User: The target is a cystatin domain-containing protein from Tetranychidae.

Target sequence: MPMLCGGWGQTKDADDLTHRIVAQVKPELERKLNREFEQLSAVSYKSQIVNGTNYLIKAKASDDEHVHIRVHLPIRSEEASLVNHKDKVPPSDELEVF

Starting nanobody, numbered sequentially: QVQLVESGGGSVQAGGSLRLSCAASGNFSRVGTLGWFRQAPGKEREGVAALIKSIGMTYYADSVKGRFTVSLDNAKNTVYLQMNSLKPEDTALYYCAATDRVPLFSPLGPGEYDYWGQGTQVTVSA

Predicted structure:
């Protein structure tokens, strides 16, 4: 896609909030993948302001594997929703909207 | 349900150290976040430290940063608060607390926590 895709911001390094979002949605991701992660740590993210915020987060699962997750955080909510995911992503892959 | 029991409180001179322990029993596997809180006489209960269990990230009130450390021994289902360089202002009833959630915005907010211990007294004399 061209550089302008859906009003998504530039990729940023993970911050405290994105670490907490990954921790919050980790159980749902594990259920969907039928898999347990010993480690799942945010690395970077893109965000898009909507009615709330959409996040696209790159998370490290191991030295050889990242996962990319799409999350929606509704306005004034403490509960993020796992919208979509890609597992078994090489660490070198760029974070792209999906 | 989770039950929390604090220990390790006591009296100490300013500049001293104490280590508080909080033994958790019951359904600890569902706990997402553990916290330490304190309440001095006539004051509101305030967050001191928090730890997100799955990722090990910790958060501290500004008043205790660099002096207090929260840690978890998963094998013993026990959370600790190491308190160094204690000041008379640290005198309070200290509570262990837990929630199944991962708070996004207020990990030190007492309203985020569902399970509470009975507290252990810490007294720091000048």
């Amino acid at each position: 896609m061209p550089m302008l895709c859906g009003g998504w911001g530039q990729t940023k390094d993970a911050d405290d909030l994105t670490h907490r979002i990954v921790a919050q949605v980790k159980p749902e991701l594990e259920r969907k993948l039928n898999r347990e992660f010993e480690q799942l740590s945010a690395v970077s993210y893109k965000s898009q302001i909507v009615n709330g915020t959409n996040y696209l987060i790159k998370a490290k699962a191991s030295d050889d594997e990242h996962v990319h997750i799409r999350v929606h955080l509704p306005i004034r909510s403490e509960e993020a929703s796992l919208v979509n995911h890609k597992d078994k992503v090489p660490p070198s892959d760029e974070l792209e909207v999906f | 349900q989770v039950q929390l029991v604090e220990s390790g409180g006591g009296s100490v001179q300013a500049g001293g150290s104490l280590r508080l322990s909080c033994a958790a029993s019951g359904n600890f596997s569902r706990v997402g976040t553990l916290g330490w809180f304190r309440q001095a006489p006539g004051k509101e209960r305030e967050g001191v430290a928090a730890l997100i269990k799955s990722i090990g990230m910790t958060y501290y009130a500004d008043s205790v940063k660099g002096r207090f450390t929260v840690s978890l021994d998963n094998a013993k289902n026990t959370v600790y608060l190491q308190m160094n360089s204690l000041k008379p202002e640290d005198t309070a009833l200290y509570y262990c607390a837990a929630t199944d959630r991962v708070p996004l915005f207020s990990p030190l907010g007492p309203g985020e926590y569902d399970y509470w211990g009975q507290g252990t007294q810490v007294t720091v004399s000048a």

Model: All structures and binding outcomes here are computed, and none has been checked by experiment.

User: What happens with glycine in place of Ser54 in the nanobody's CDR2, together with isoleucine in place of Pro103 in CDR3?

Model: Predicted affinity is higher, so this mutant becomes the running best. Ser54 only grazes the target's Ala23, and glycine has no lasting contact. Pro103 makes a backbone hydrogen bond to the target's Arg20, whereas isoleucine just brushes Arg20 and Glu78. The binder's Tyr59 also stops packing on the target's Asp16. These contacts don't explain the gain, and neither mutation can be credited alone.

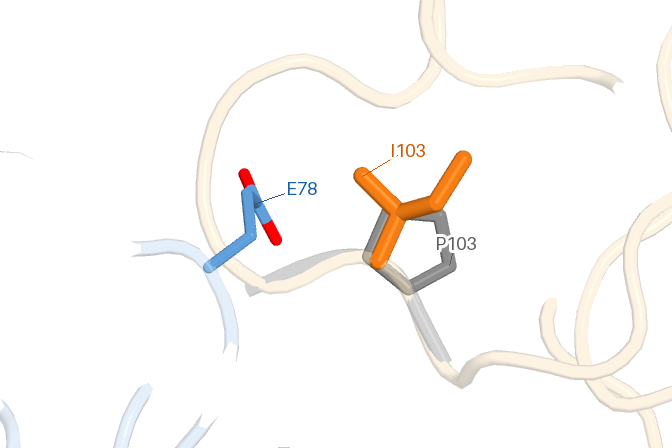
Isoleucine (orange, new) in place of Pro103 (gray, old), with the target's Glu78 in blue. In every panel, a dashed line is a polar contact in that particular model; the text counts only contacts that most of the models share.

User: And arginine in place of Lys53, in CDR2?

Model: Predicted affinity is about the same, and Lys53 stays. The swap keeps the positive charge, and neither side chain settles against the target.

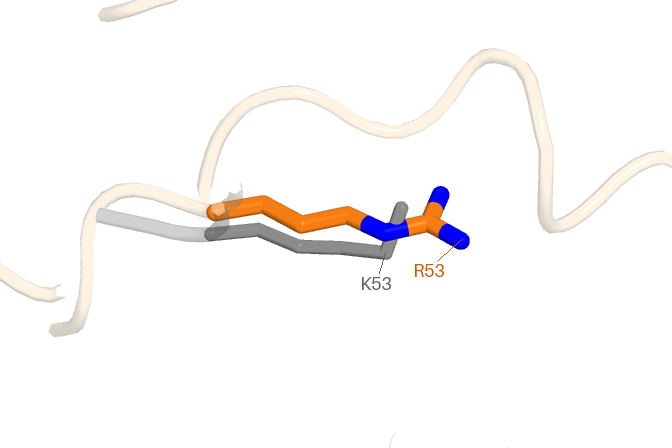
Arginine in place of Lys53, with no target residue near enough to draw.

User: How about serine in place of Gly109, in CDR3?

Model: This mutant is predicted to bind better and is the new running best. Neither residue holds a contact with the target, and the binder's Ile52 loses its packing on the target's Arg20. Serine might restrain the loop more than glycine does, but the contacts offer no explanation.

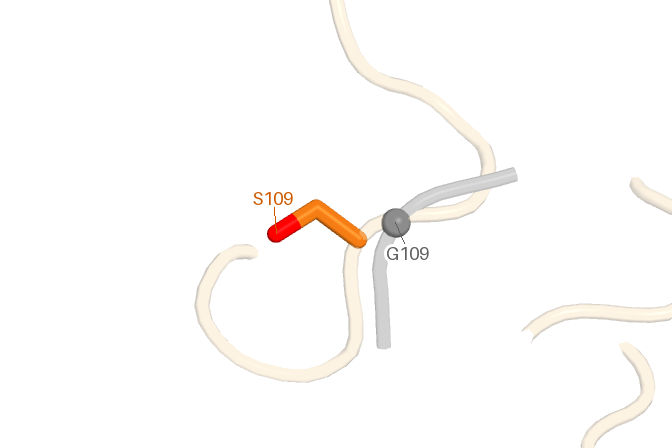
Serine in place of Gly109, with no target residue in range.

User: What does alanine in place of Arg101, in CDR3, do?

Model: Predicted affinity is far lower, so Arg101 is kept. Arginine lies against the target's Gln24 and Glu78, and alanine reaches neither. A long, positive side chain probably suits this spot beside the target's acidic loop.

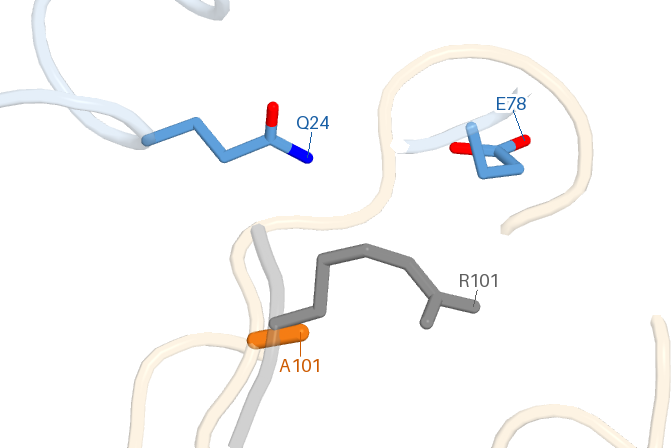
Alanine in place of Arg101, by the target's Gln24 and Glu78.

User: What about leucine in place of Ile103 plus aspartate in place of Leu104, both in CDR3?

Model: The pair is predicted to bind far worse and is dropped. Ile103 is marginal to the interface, but Leu104 packs among the target's Arg20, Ile21, Gln24, Leu73 and Glu78, and its backbone hydrogen-bonds to Arg20 and Glu78. The mutant has no reliable modelled position on the target. Burying a negative charge in that partly greasy pocket could be costly, though the effects of the two mutations can't be separated.

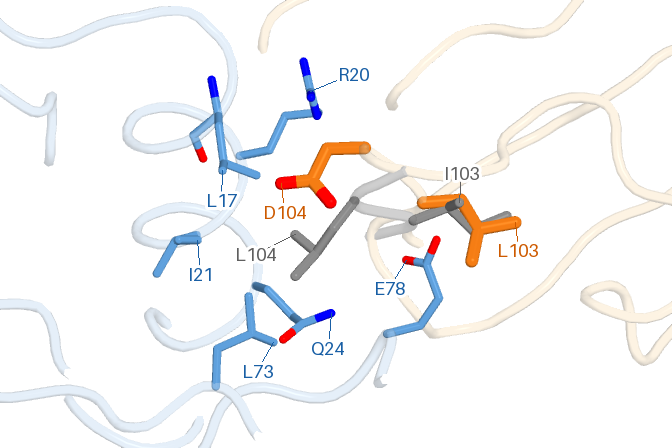
Aspartate in place of Leu104 and leucine in place of Ile103, overlaid on the earlier pose near the target's Arg20, Ile21, Leu73 and Glu78.

User: And valine in place of Leu104, on its own?

Model: Predicted affinity falls a long way, and leucine stays. Valine keeps the backbone hydrogen bonds and packs on the target's Leu17, Arg20 and Gln24, but gives up packing on Ile21, Leu73 and Glu78. The binder's Phe105 picks up the target's Ser77, while in CDR2, Ile55 loses the target's Arg20 and Met57 loses both His19 and Arg20. Valine is hydrophobic too, but seems too short to fill the pocket.

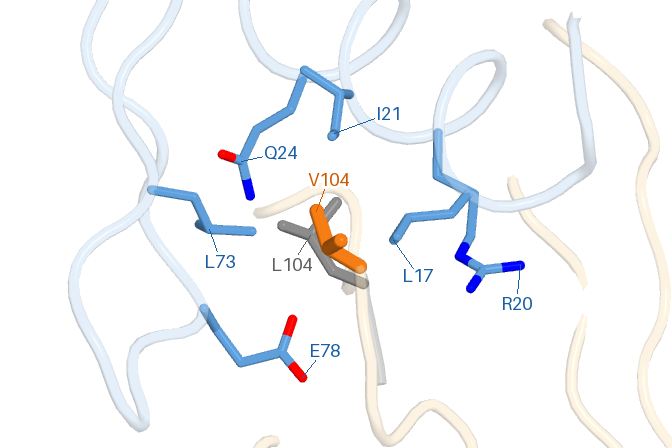
Valine in place of Leu104, among the target's Leu17, Arg20, Ile21, Gln24, Leu73 and Glu78.

User: Next door, how does arginine in place of Phe105 fare?

Model: It is predicted to bind much worse, so Phe105 remains. Phenylalanine rests on the target's Leu17, Leu73 and Glu78, with a backbone hydrogen bond to Glu78. With arginine, no convincing complex emerges. The two leucines likely need a nonpolar partner, despite the acidic residue nearby.

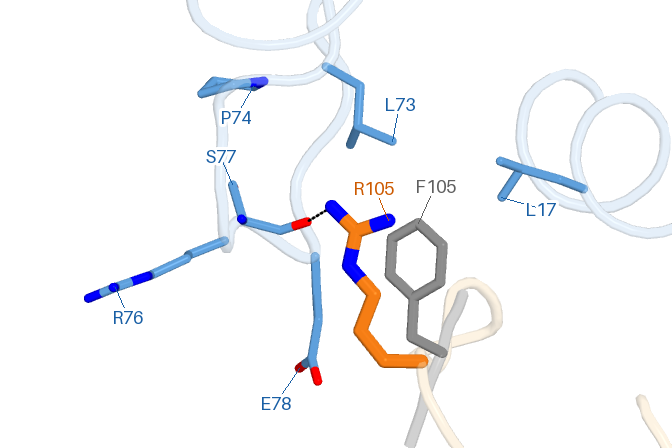
Arginine in place of Phe105, near the target's Leu17, Leu73, Arg76 and Glu78.

User: What comes of glutamine in place of Pro107, in CDR3?

Model: Predicted affinity is higher, making this the running best. Proline has no stable target contact by this stage, and glutamine only skims the target's Arg20. However, the binder's Ser106 gains a hydrogen bond to the target's Glu78, and Ile52 packs on Arg20 again. Replacing the rigid proline may let the loop sit more favorably.

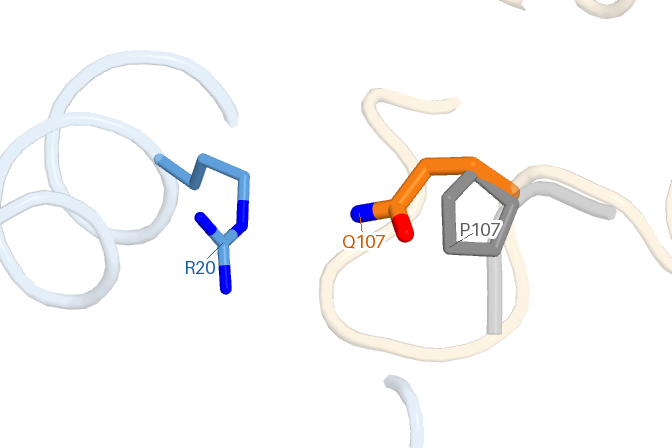
Glutamine in place of Pro107, beside the target's Arg20.

User: And glutamine in place of Val102, in CDR3?

Model: That mutant is predicted to bind worse, and valine is retained. Valine packs on Arg20, Ala23 and Gln24 of the target's helix. Glutamine keeps the latter two and the backbone hydrogen bond to Gln24, but loses Arg20. A compact, nonpolar side chain appears to fit this helix face better.

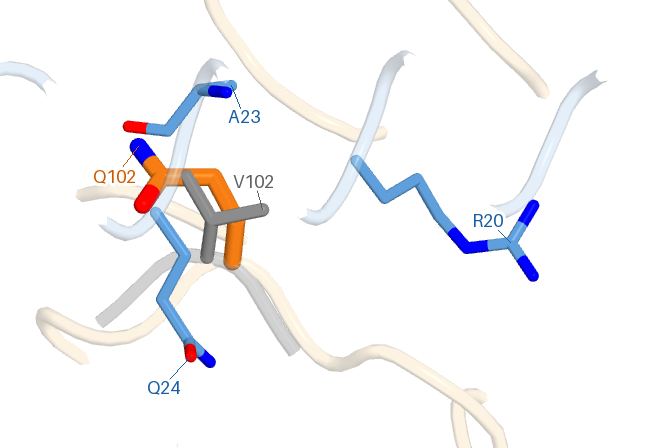
Glutamine in place of Val102, facing the target's Arg20, Ala23 and Gln24.

User: What about serine in place of Gly111, in CDR3?

Model: Predicted affinity hardly moves, so glycine stays. Neither residue engages the target in any sustained way.

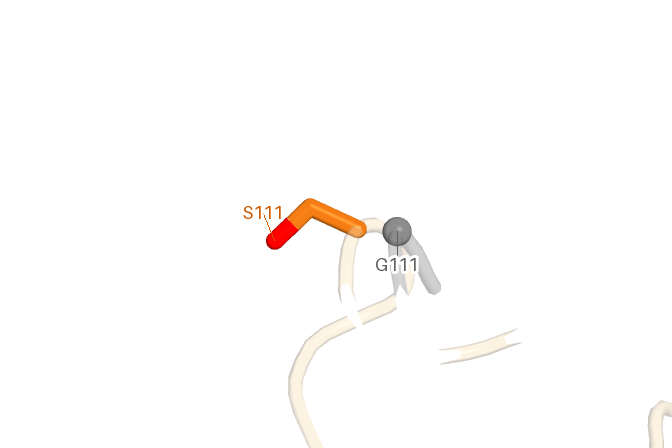
Serine in place of Gly111, too far from the target for any of its residues to appear.

User: How does tryptophan in place of Leu104 turn out?

Model: Far lower predicted affinity rules it out. Leucine nestles between the target's helix and its Leu73 and Glu78, while the tryptophan mutant can't be placed with confidence. The double ring is probably too bulky for that space.

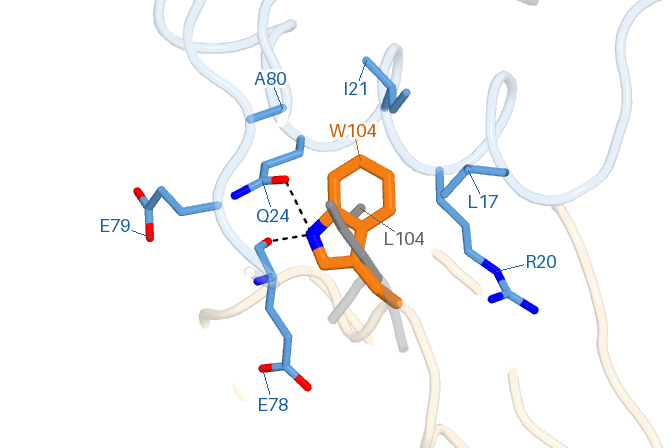
Tryptophan in place of Leu104, near the target's Arg20, Ile21, Gln24 and Glu78.

User: And glutamate in place of Ser106, in CDR3?

Model: It is predicted to bind about as well, leaving the running best unchanged. Serine hydrogen-bonds to the target's Glu78 through both backbone and side chain. Glutamate keeps only the backbone bond, which suggests the hydroxyl is dispensable.

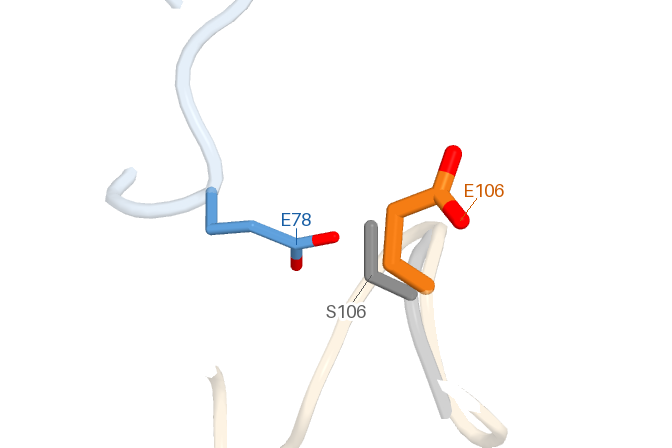
Glutamate in place of Ser106, next to the target's Glu78.

User: What does glutamate in place of Met57, in CDR2, do?

Model: There is no real change in predicted affinity, and methionine stays. Methionine packs on the target's Asp16, His19 and Arg20. Glutamate still packs on Arg20 and forms a salt bridge with it, but loses His19 and brings its negative charge close to Asp16. The binder's Ile55 also leaves the target's Ala23. The gains and losses may simply cancel.

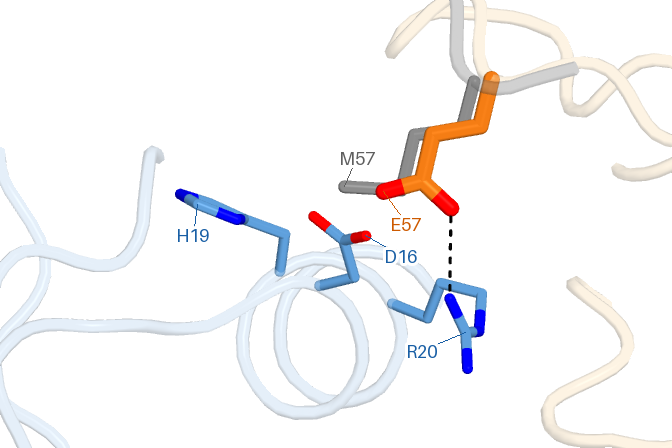
Glutamate in place of Met57, by the target's Asp16, His19 and Arg20.

User: How about asparagine in place of Tyr59, on the same loop?

Model: Predicted affinity holds level, so Tyr59 is kept. Tyrosine hydrogen-bonds to the target's Arg20, and the shorter asparagine makes no persistent contact. That bond apparently adds little.

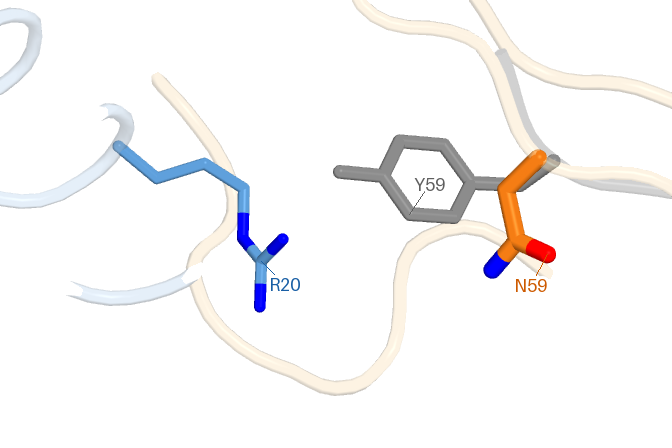
Asparagine in place of Tyr59, with the target's Arg20.

User: And alanine in place of Ser106?

Model: This mutant is predicted to bind much like the running best, which stands. As with glutamate, the side-chain hydrogen bond to the target's Glu78 goes and the backbone one survives, again suggesting that the hydroxyl matters little.

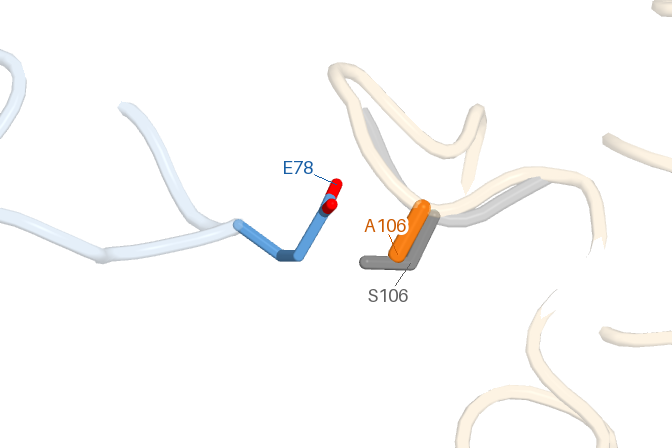
Alanine in place of Ser106, alongside the target's Glu78.

User: What happens with phenylalanine in place of Leu104 and tyrosine in place of Phe105?

Model: Predicted affinity is much lower, and neither is carried forward. The original pair covers the target's Leu17, Ile21 and Leu73, while the mutant yields no trustworthy pose. A ring at 104 could crowd the pocket, or a hydroxyl at 105 could sit poorly near the leucines, but this mutant can't tell us which.

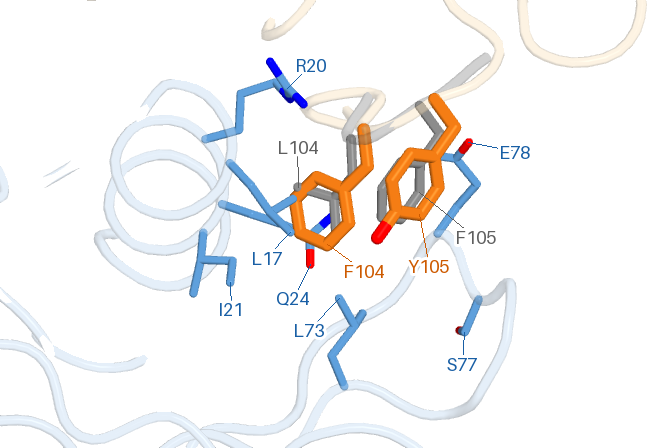
Phenylalanine in place of Leu104 and tyrosine in place of Phe105, near the target's Leu17, Ile21, Leu73 and Glu78.

User: And glycine in place of Leu104?

Model: It is predicted to bind far worse, so leucine stays. No dependable binding arrangement is found. Glycine has no side chain to reproduce leucine's packing on the target's Ile21 and Leu73, so it presumably leaves the pocket empty and may loosen the loop.

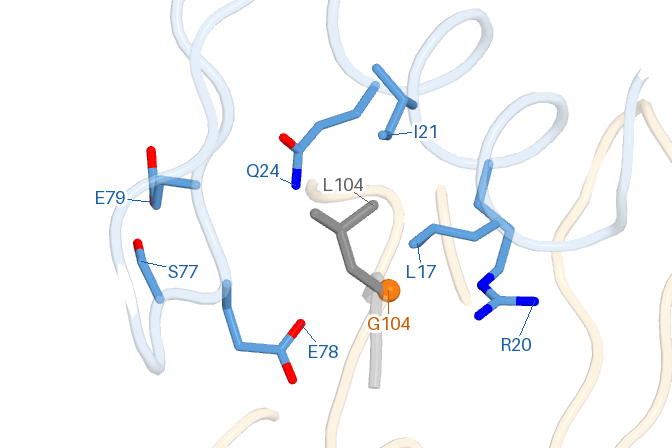
Glycine in place of Leu104, superimposed on the earlier pose by the target's Arg20, Ile21, Gln24 and Glu78.

User: Which design is best overall?

Model: The one carrying Gly54, Ile103, Gln107 and Ser109. It is predicted to bind far better than the starting nanobody, with a confidently modelled interface.

Its sequence: QVQLVESGGGSVQAGGSLRLSCAASGNFSRVGTLGWFRQAPGKEREGVAALIKGIGMTYYADSVKGRFTVSLDNAKNTVYLQMNSLKPEDTALYYCAATDRVILFSQLSPGEYDYWGQGTQVTVSA

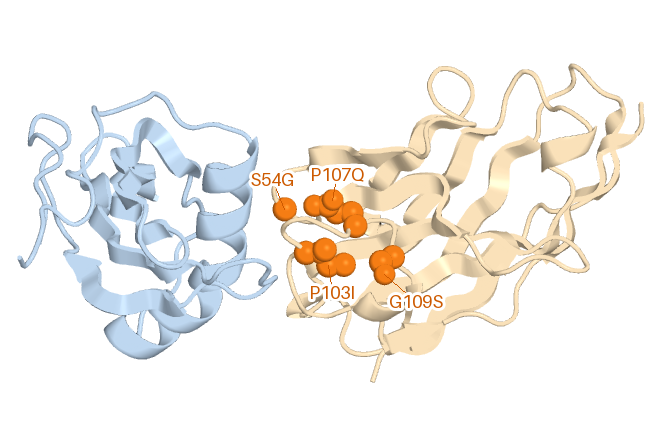
The final complex, with the target in pale blue, the binder in pale orange and the side chains that differ from the start as orange spheres.

User: So what does this target want from a binder?

Model: The predictions favor a CDR3 that spans the target's helix around Arg20 and its loop around Glu78. The binder's position 104 wants leucine, in the pocket by the target's Ile21 and Leu73; every mutant with a smaller, bulkier or charged residue there has far lower predicted affinity. Position 105 favors phenylalanine over arginine against the target's Leu17 and Leu73, and 102 favors compact valine over glutamine on the helix. Position 101 favors long, positive arginine, which in the final design forms a salt bridge with the target's Glu79. Backbone hydrogen bonds to the target's Arg20, Gln24 and Glu78 accompany this packing.

CDR2 covers more of the helix, but the binder's positions 57 and 59 tolerate the mutations tried, as does 106 in CDR3. The predicted gains come from positions with little direct contact, possibly through loop shape. The things to avoid are shortening Arg101, resizing Leu104, and putting polar or charged side chains on the nonpolar contacts at 102, 104 and 105.